The target was an iron chaperone from an unclassified Butyrivibrio, possibly a single domain of the protein.

Target sequence: MLNIERCPRNAYREGKCMTITDFINLQSDPKIKEILNDVYKTIREAIPDAEECISWNMPTFRKGKNIIHFAPAKKHLGIYPGPDAIEAFAGRLTDFNTSKGAIQFPYNKEIPYELIAEIAKWSYEQNAVE

Starting antibody Fv, numbered sequentially along each chain: VH: EVQLVESGGGLVKPGGSLKLSCTASGFTFSDYGMSWVRQTPEKRLEWVAFISSSGSDTYYPDTVKGRFTISRDNAENTLYLQMSSLKSEDTAIYYCARDHYDLMDYWGLGTTLTVSS VL: DIQMTQSPSSLSASLGGRVTITCKASQDIENYLAWYQHKPGKGPRLLIHYASMLAPGIPSRFSGSGSGRDYSFSISNLEPEDVATYYCLQGYEDWSFGAGTKLELK

Predicted complex (target, then binder):
């Protein structure tokens, strides 16, 4: 759902905010585009009550505050669920490059969509503000 | 191509009022939130006001709340900052900045306000 | 209010060299940190957002890193046009800026 009224600080008139789908459609590499669509659907289904927007130039799910971002890099999908989620899932992220706020999923390996869904749901439950 | 031009700065005595303007071109003004940020004589940057693209939401830090009012006229592509009860610490160069996805991605050249007795 | 402690306040470096500037936040800001370049007579220019992501059109000799409370910004292969003051900005909760770092060439 387009979140026109809840672009934070950027309360947007109807139809003018870039949607996550708009962002994905701007990607030129069809393989990256397919991965981003799959990530988008995965997270949307995991946290259906979260609002969708673009924040800090990234596809974003938010509820009162930002819950999770995702964005393409040259060689990996970036997932940005915040540091608490990465700490909580550390045992399941040992095969991936991580920092305190970011997870890198290389395009040349299978993307673990079910894990992404679990992380998104966990982050929503910890961070959503009514 | 994006251009933001501030105007309306000048010399004002403490307790006075002044209204700044920022004229936008090179983009669809009504699609973007806007902010005012000031640079003090000590070269510190301070955010002072934000307004959403429609004008329906405004935000201020406590330092100017109640004294400053941000507004916009989307038909005239113009952003405003009405300042009242001015203090010497309000002396600064005032920039307008375009907010794009919670980031200030383009800034104007600035206009100078001096508050002095 | 989130305080941003930026260091150093000034530095000098040679053409072609590398410099690093740091910002420390008074609390975890979850990578909501941007870096700006400011030259006199111009508006600030966005270089880096979300701690490490290049803004559009910004050359890769600019880089950012860090997380939590501790963030770094680096310029490699310094050019004369890099003479400026650099500011960090946190966007986690209301915007606040670091005090700035003035970069000069030797």
């Amino acid at each position: 759902m387009l979140n026109i009224e809840r672009c934070p600080r950027n309360a947007y008139r109807e139809g003018k905010c870039m949607t996550i789908t708009d962002f994905i459609n701007l990607q030129s590499d069809p393989k990256i585009k397919e991965i981003l669509n799959d990530v988008y659907k995965t997270i949307r289904e995991a946290i259906p009550d979260a609002e969708e927007c673009i924040s800090w130039n990234m596809p974003t799910f938010r509820k009162g505050k930002n819950i999770i971002h995702f964005a393409p890099a040259k060689k990996h999908l970036g997932i940005y669920p915040g540091p608490d989620a990465i700490e909580a899932f550390a045992g399941r992220l040992t095969d991936f490059n991580t920092s305190k706020g970011a997870i890198q999923f290389p395009y040349n390996k299978e993307i673990p969509y079910e894990l992404i869904a679990e992380i998104a749901k966990w982050s929503y439950e910890q961070n959503a503000v009514e | 191509e994006v251009q933001l031009v501030e105007s309306g700065g000048g010399l004002v005595k403490p307790g006075g009022s002044l209204k700044l303007s920022c004229t936008a071109s090179g983009f669809t003004f009504s699609d973007y939130g806007m902010s005012w940020v000031r640079q003090t004589p000590e070269k510190r940057l301070e955010w002072v006001a934000f307004i959403s693209s429609s004008g329906s939401d405004t935000y201020y830090p406590d330092t100017v709340k109640g004294r400053f009012t941000i507004s916009r006229d989307n038909a005239e592509n113009t952003l405003y900052l009405q300042m009242s009860s001015l203090k010497s610490e309000d002396t600064a160069i005032y920039y307008c900045a375009r907010d794009h996805y919670d980031l200030m991605d383009y800034w104007g050249l600035g206009t100078t306000l001096t508050v002095s007795s | 209010d989130i305080q941003m402690t930026q260091s150093p306040s000034s530095l000098s470096a040679s053409l072609g060299g590398r410099v690093t500037i740091t910002c420390k936040a008074s609390q975890d800001i979850e990578n909501y940190l941007a870096w700006y370049q400011h030259k006199p007579g111009k508006g600030p220019r966005l270089l880096i957002h979300y701690a490490s992501m290049l803004a559009p059109g910004i050359p890769s000799r600019f880089s950012g890193s860090g997380s939590g409370r501790d963030y770094s910004f680096s310029i490699s292969n310094l050019e004369p046009e890099d003479v400026a003051t650099y500011y960090c900005l946190q966007g986690y909760e209301d915007w606040s800026f670091g005090a700035g770092t003035k970069l000069e060439l030797k």

All structures and changes in binding described here came from computation, not experiment.

The first mutant changed VH Tyr101 to Asn and VL Glu30 to Leu, and it ranked worse than the starting design. In CDR-H3, Asn101 kept the backbone hydrogen bond to target Trp56 and added a hydrogen bond to Asn57, but no longer reached target Met18 as the ring had. Leu30 lost the glutamate's contact with target Pro83. Either loss of packing could have mattered.

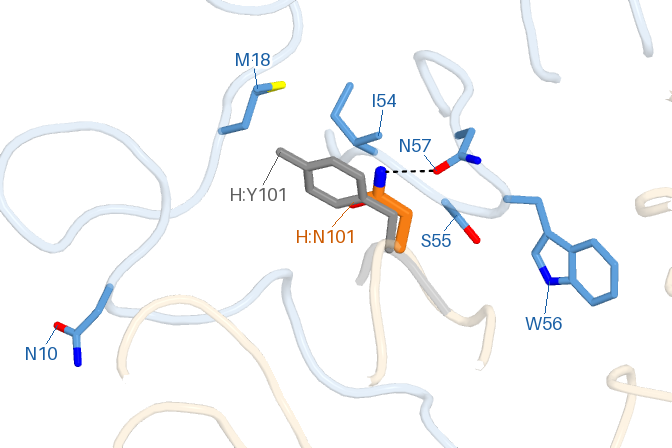
VH Tyr101 to Asn near target Met18, Ile54, Trp56 and Asn57, with the old side chain gray, the new one orange and target residues blue. The close-ups each come from a single predicted structure, whose polar contacts are dashed; the description keeps to bonds found in a majority of the models.

Changing VH Asp31 to Ile and VL Asn31 to Val was predicted to diminish binding sharply. Asp31, in CDR-H1, had rested against target Lys16, while Asn31 had only grazed target Gly101. The mutant could not be placed reliably on the target. A branched hydrocarbon was plausibly a poorer neighbor for lysine than a carboxylate was.

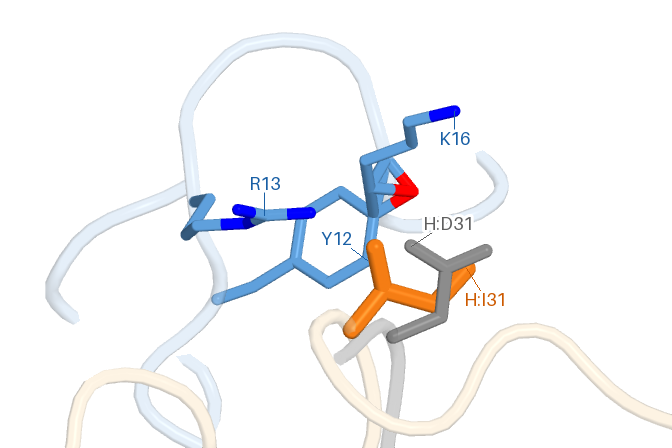
VH Asp31 to Ile, overlaid on the earlier pose, with target Tyr12, Arg13 and Lys16.

With VH Ser30 to Lys and VH Asp31 to Ser, the design came out behind in the prediction. Ser30 had made no lasting contact, and the new binding geometry was uncertain. Together, the substitutions removed a negative charge and added a positive one near target Lys16, which may have been unfavorable.

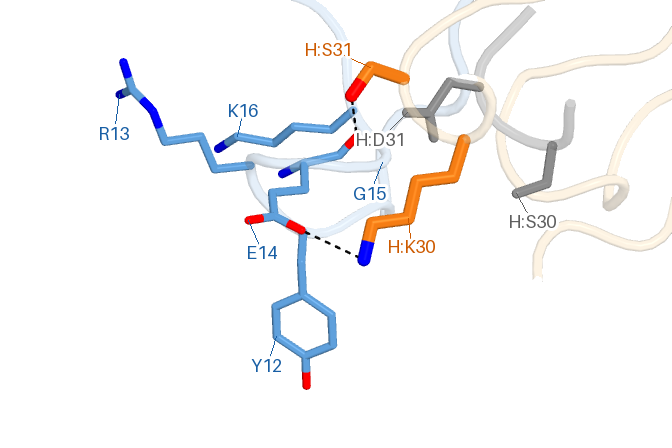
VH Ser30 to Lys and Asp31 to Ser, with target Arg13, Glu14 and Lys16.

The mutant combining VH Phe50 to His with VL Tyr50 to Leu ranked far worse. VH Phe50 had no stable target contact, but VL Tyr50, in CDR-L2, had lain against target Trp56, Met58, His69 and Tyr80. No dependable pose emerged. Leucine may have been unable to replace a flat ring in this largely aromatic patch.

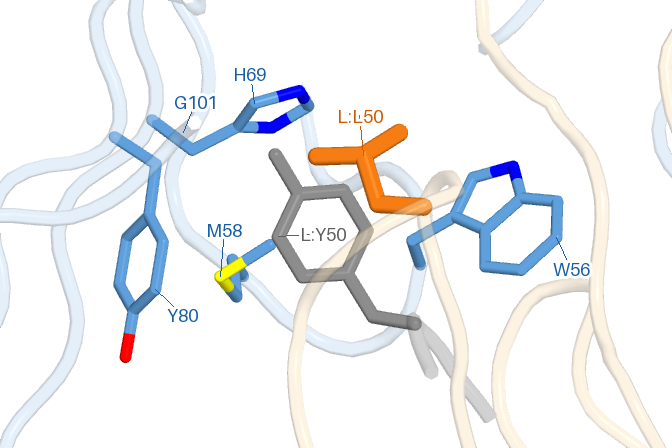
VL Tyr50 to Leu, with target Trp56, Met58, His69 and Tyr80.

VH Ile51 to Asp, together with VL Asp28 to Glu, was predicted to boost binding, and both were carried forward. Position 51, in CDR-H2, engaged the target with neither side chain. In CDR-L1, the longer Glu28 only brushed target Pro83, as the aspartate had. These contacts did not explain the gain.

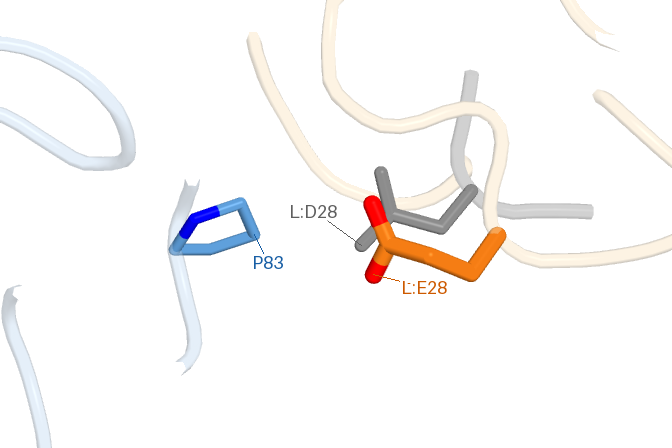
VL Asp28 to Glu beside target Pro83.

A mutant with VH Tyr101 to Phe and VL Tyr50 to Phe ranked better again, becoming the best design so far. Phe101 still packed against target Met18, Ile54, Ser55 and Asn57 and kept the backbone bond to Trp56. VL Phe50 likewise retained the tyrosine's neighbors. Neither hydroxyl had formed a hydrogen bond to the target, so removing them may have lowered the cost of burying the rings, although their separate contributions were unknown.

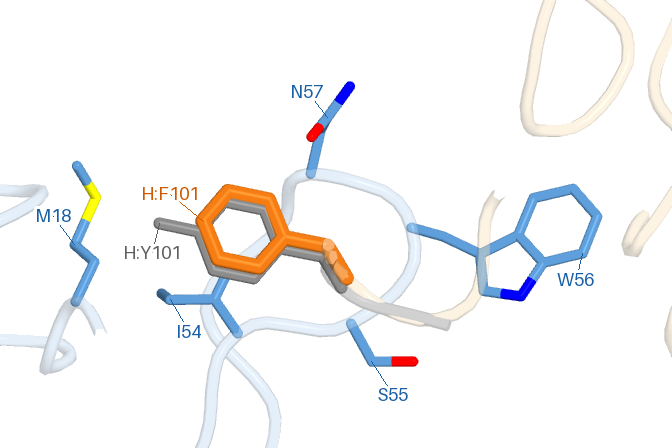
VH Tyr101 to Phe, with target Met18, Ile54, Ser55, Trp56 and Asn57.

Substituting VH Tyr59 to Arg and VL Phe50 to Ile put the design far behind in the prediction. Tyr59 had no steady partner on the target, whereas VL Phe50 had covered the patch around target Trp56 and Tyr80. The pose became unreliable. As with leucine earlier, an aliphatic side chain seemed a poor stand-in for the ring.

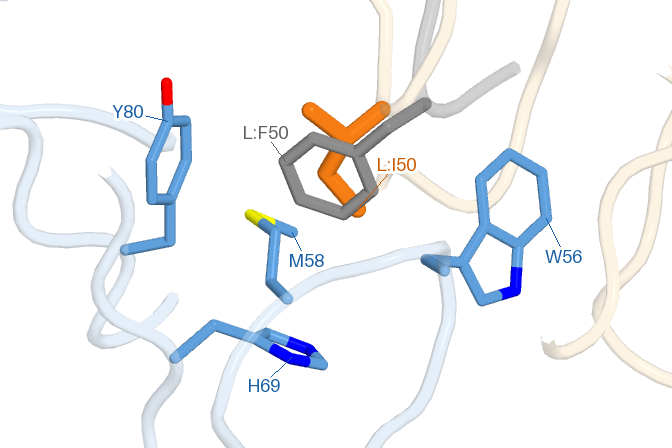
VL Phe50 to Ile, with target Trp56, Met58, His69 and Tyr80.

Predicted binding also fell steeply with VH Asp102 to Gly and VL Phe50 to Tyr. Asp102, in CDR-H3, had formed a hydrogen bond with target Ser55 and a salt bridge with Arg62, and the mutant had no well-defined pose. Because tyrosine at VL position 50 had been tolerated in the starting design, the missing carboxylate was the likelier cause.

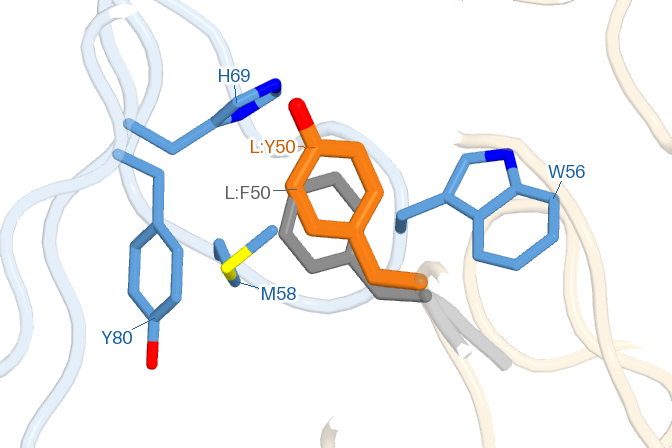
VL Phe50 to Tyr, with target Trp56, Met58, His69 and Tyr80.

When VH Asp102 to Gly was paired instead with VL Glu28 to Asp, the mutant again ranked far worse. Gly102 merely grazed target Trp56, and the bonds to Ser55 and Arg62 were gone. In the best design so far, Glu28 packed on target Pro83 and formed a salt bridge with Lys100, but the shorter Asp28 only skimmed Pro83. VL His49 also lost its hydrogen bond to target Asn57, and VL Ala34 its packing on Trp56, suggesting a wider loosening.

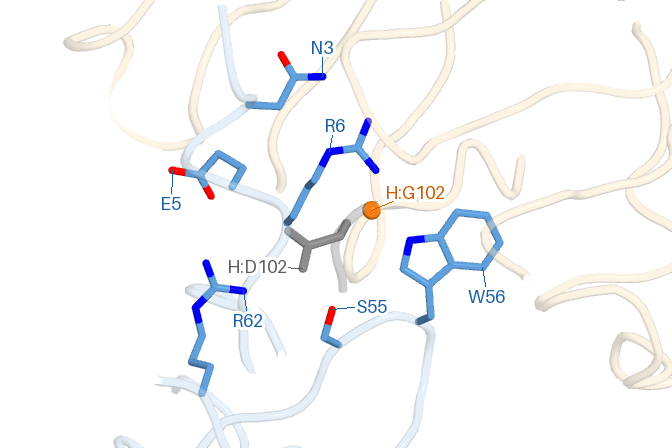
VH Asp102 to Gly, with target Ser55, Trp56 and Arg62.

VH Phe50 to Tyr and VL Gly91 to Trp were together predicted to diminish binding greatly. VH Phe50 had lacked steady contacts, while Gly91, in CDR-L3, had lightly touched target Trp56. No trustworthy pose was found. A bulky indole may have crowded the space that the target's own tryptophan occupied.

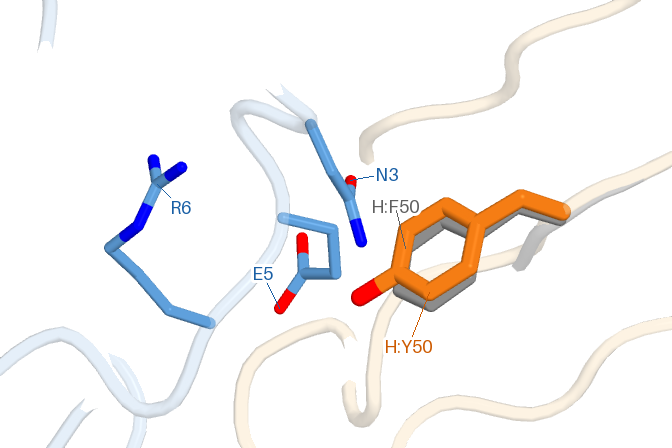
VH Phe50 to Tyr, superimposed on the earlier pose, with target Asn3, Glu5 and Arg6.

The mutant carrying VH Tyr32 to Asp and VL Tyr92 to Met ranked about level with the best design so far and was not kept. The tyrosines had made only glancing contact with target Tyr12 and Lys65, respectively. Both contacts disappeared and the pose shifted, so these rings appeared to contribute little.

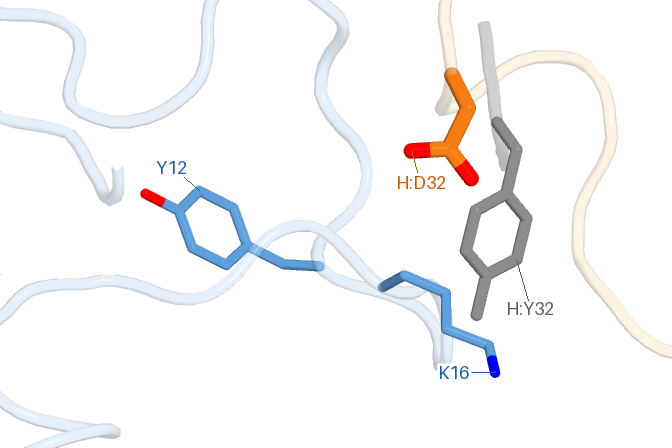
VH Tyr32 to Asp, with target Tyr12 and Lys16.

Changing VH Tyr59 to Met and VL Tyr32 to Gly gave a far worse ranking. Unlike the unengaged Tyr59, VL Tyr32 had packed against target Trp56 and His69 and made hydrogen bonds to Asn66 and His69. Glycine offered neither ring nor hydroxyl, which probably explained why the mutant had no convincing pose.

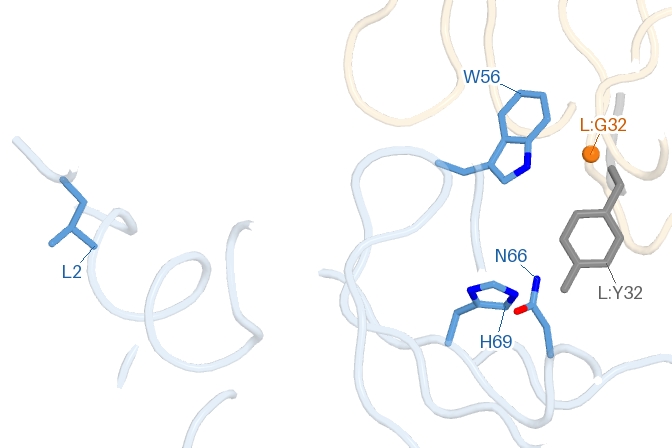
VL Tyr32 to Gly, with target Trp56, Asn66 and His69.

With VH Tyr32 to His and VH Tyr59 to Arg, the design came out ahead in the prediction, and both substitutions were retained. His32 gave up the faint contact with target Tyr12, while the long Arg59 side chain packed on target Met1. The pose shifted, bringing VH Ser52 and Ser53 into hydrogen bonds with target Glu5, though VL Ala34 left Trp56. The new CDR-H2 contacts may have driven the gain. The result also pointed to VL Ile50 as the liability in the earlier Arg59 mutant.

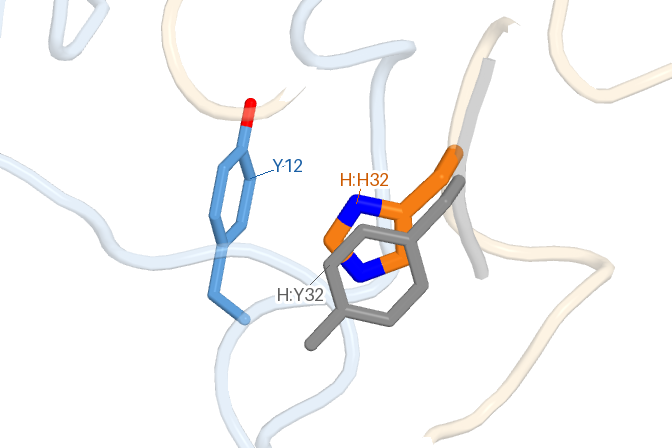
VH Tyr32 to His beside target Tyr12.

VH Asp102 to Pro with VH Leu103 to His ranked far worse than the best design so far. Pro102 lost the bonds to target Ser55 and Arg62 and only brushed Asn10 and Asn57, while His103 lost the leucine's packing on Trp56. The antibody adopted a different pose, perhaps because CDR-H3 had lost both polar and hydrophobic anchors.

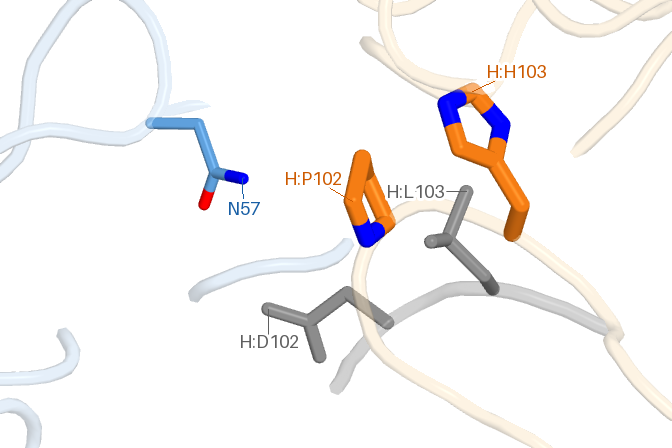
VH Asp102 to Pro and Leu103 to His near target Asn57, with the old binder overlaid on the new pose.

The best design overall ranked far better than the start and had a confidently predicted interface. It carried VH Tyr32 to His, Ile51 to Asp, Tyr59 to Arg and Tyr101 to Phe, with VL Asp28 to Glu and Tyr50 to Phe.

Final sequence: VH: EVQLVESGGGLVKPGGSLKLSCTASGFTFSDHGMSWVRQTPEKRLEWVAFDSSSGSDTRYPDTVKGRFTISRDNAENTLYLQMSSLKSEDTAIYYCARDHFDLMDYWGLGTTLTVSS VL: DIQMTQSPSSLSASLGGRVTITCKASQEIENYLAWYQHKPGKGPRLLIHFASMLAPGIPSRFSGSGSGRDYSFSISNLEPEDVATYYCLQGYEDWSFGAGTKLELK

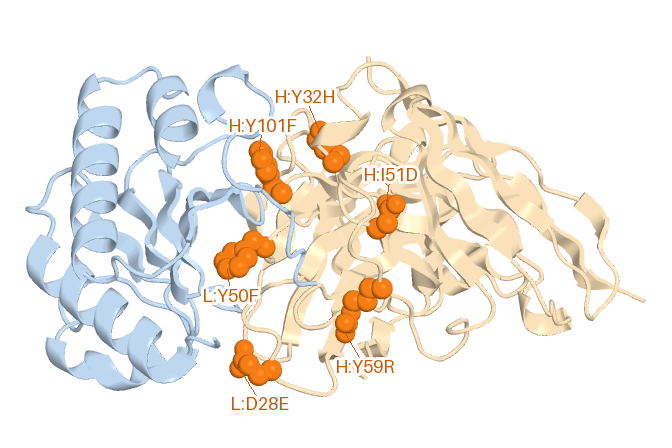
The final complex, with the target pale blue, the binder pale orange and side chains that differ from the start as orange spheres.

For this target, the predictions favored a binder built around target Trp56, with aromatic rings at VH 101 and VL 50, preferably the phenylalanine pair, and leucine at VH 103. They favored polar groups that had partners: VH Asp102 for target Ser55 and Arg62, VL Tyr32 for Asn66 and His69, and VL His49 for the Trp56 backbone and Asn57. At the edges, the best design placed VH Asp31 by target Lys16, VL Glu28 by Lys100, CDR-H2 serines around Glu5 and VH Arg59 against Met1. Since substitutions were made in pairs, individual preferences remained inferences. Even so, the predictions argued against aliphatic residues at VL 50, bulk at VL 91, and removing the carboxylate of VH Asp31 or Asp102 or the ring of VL Tyr32.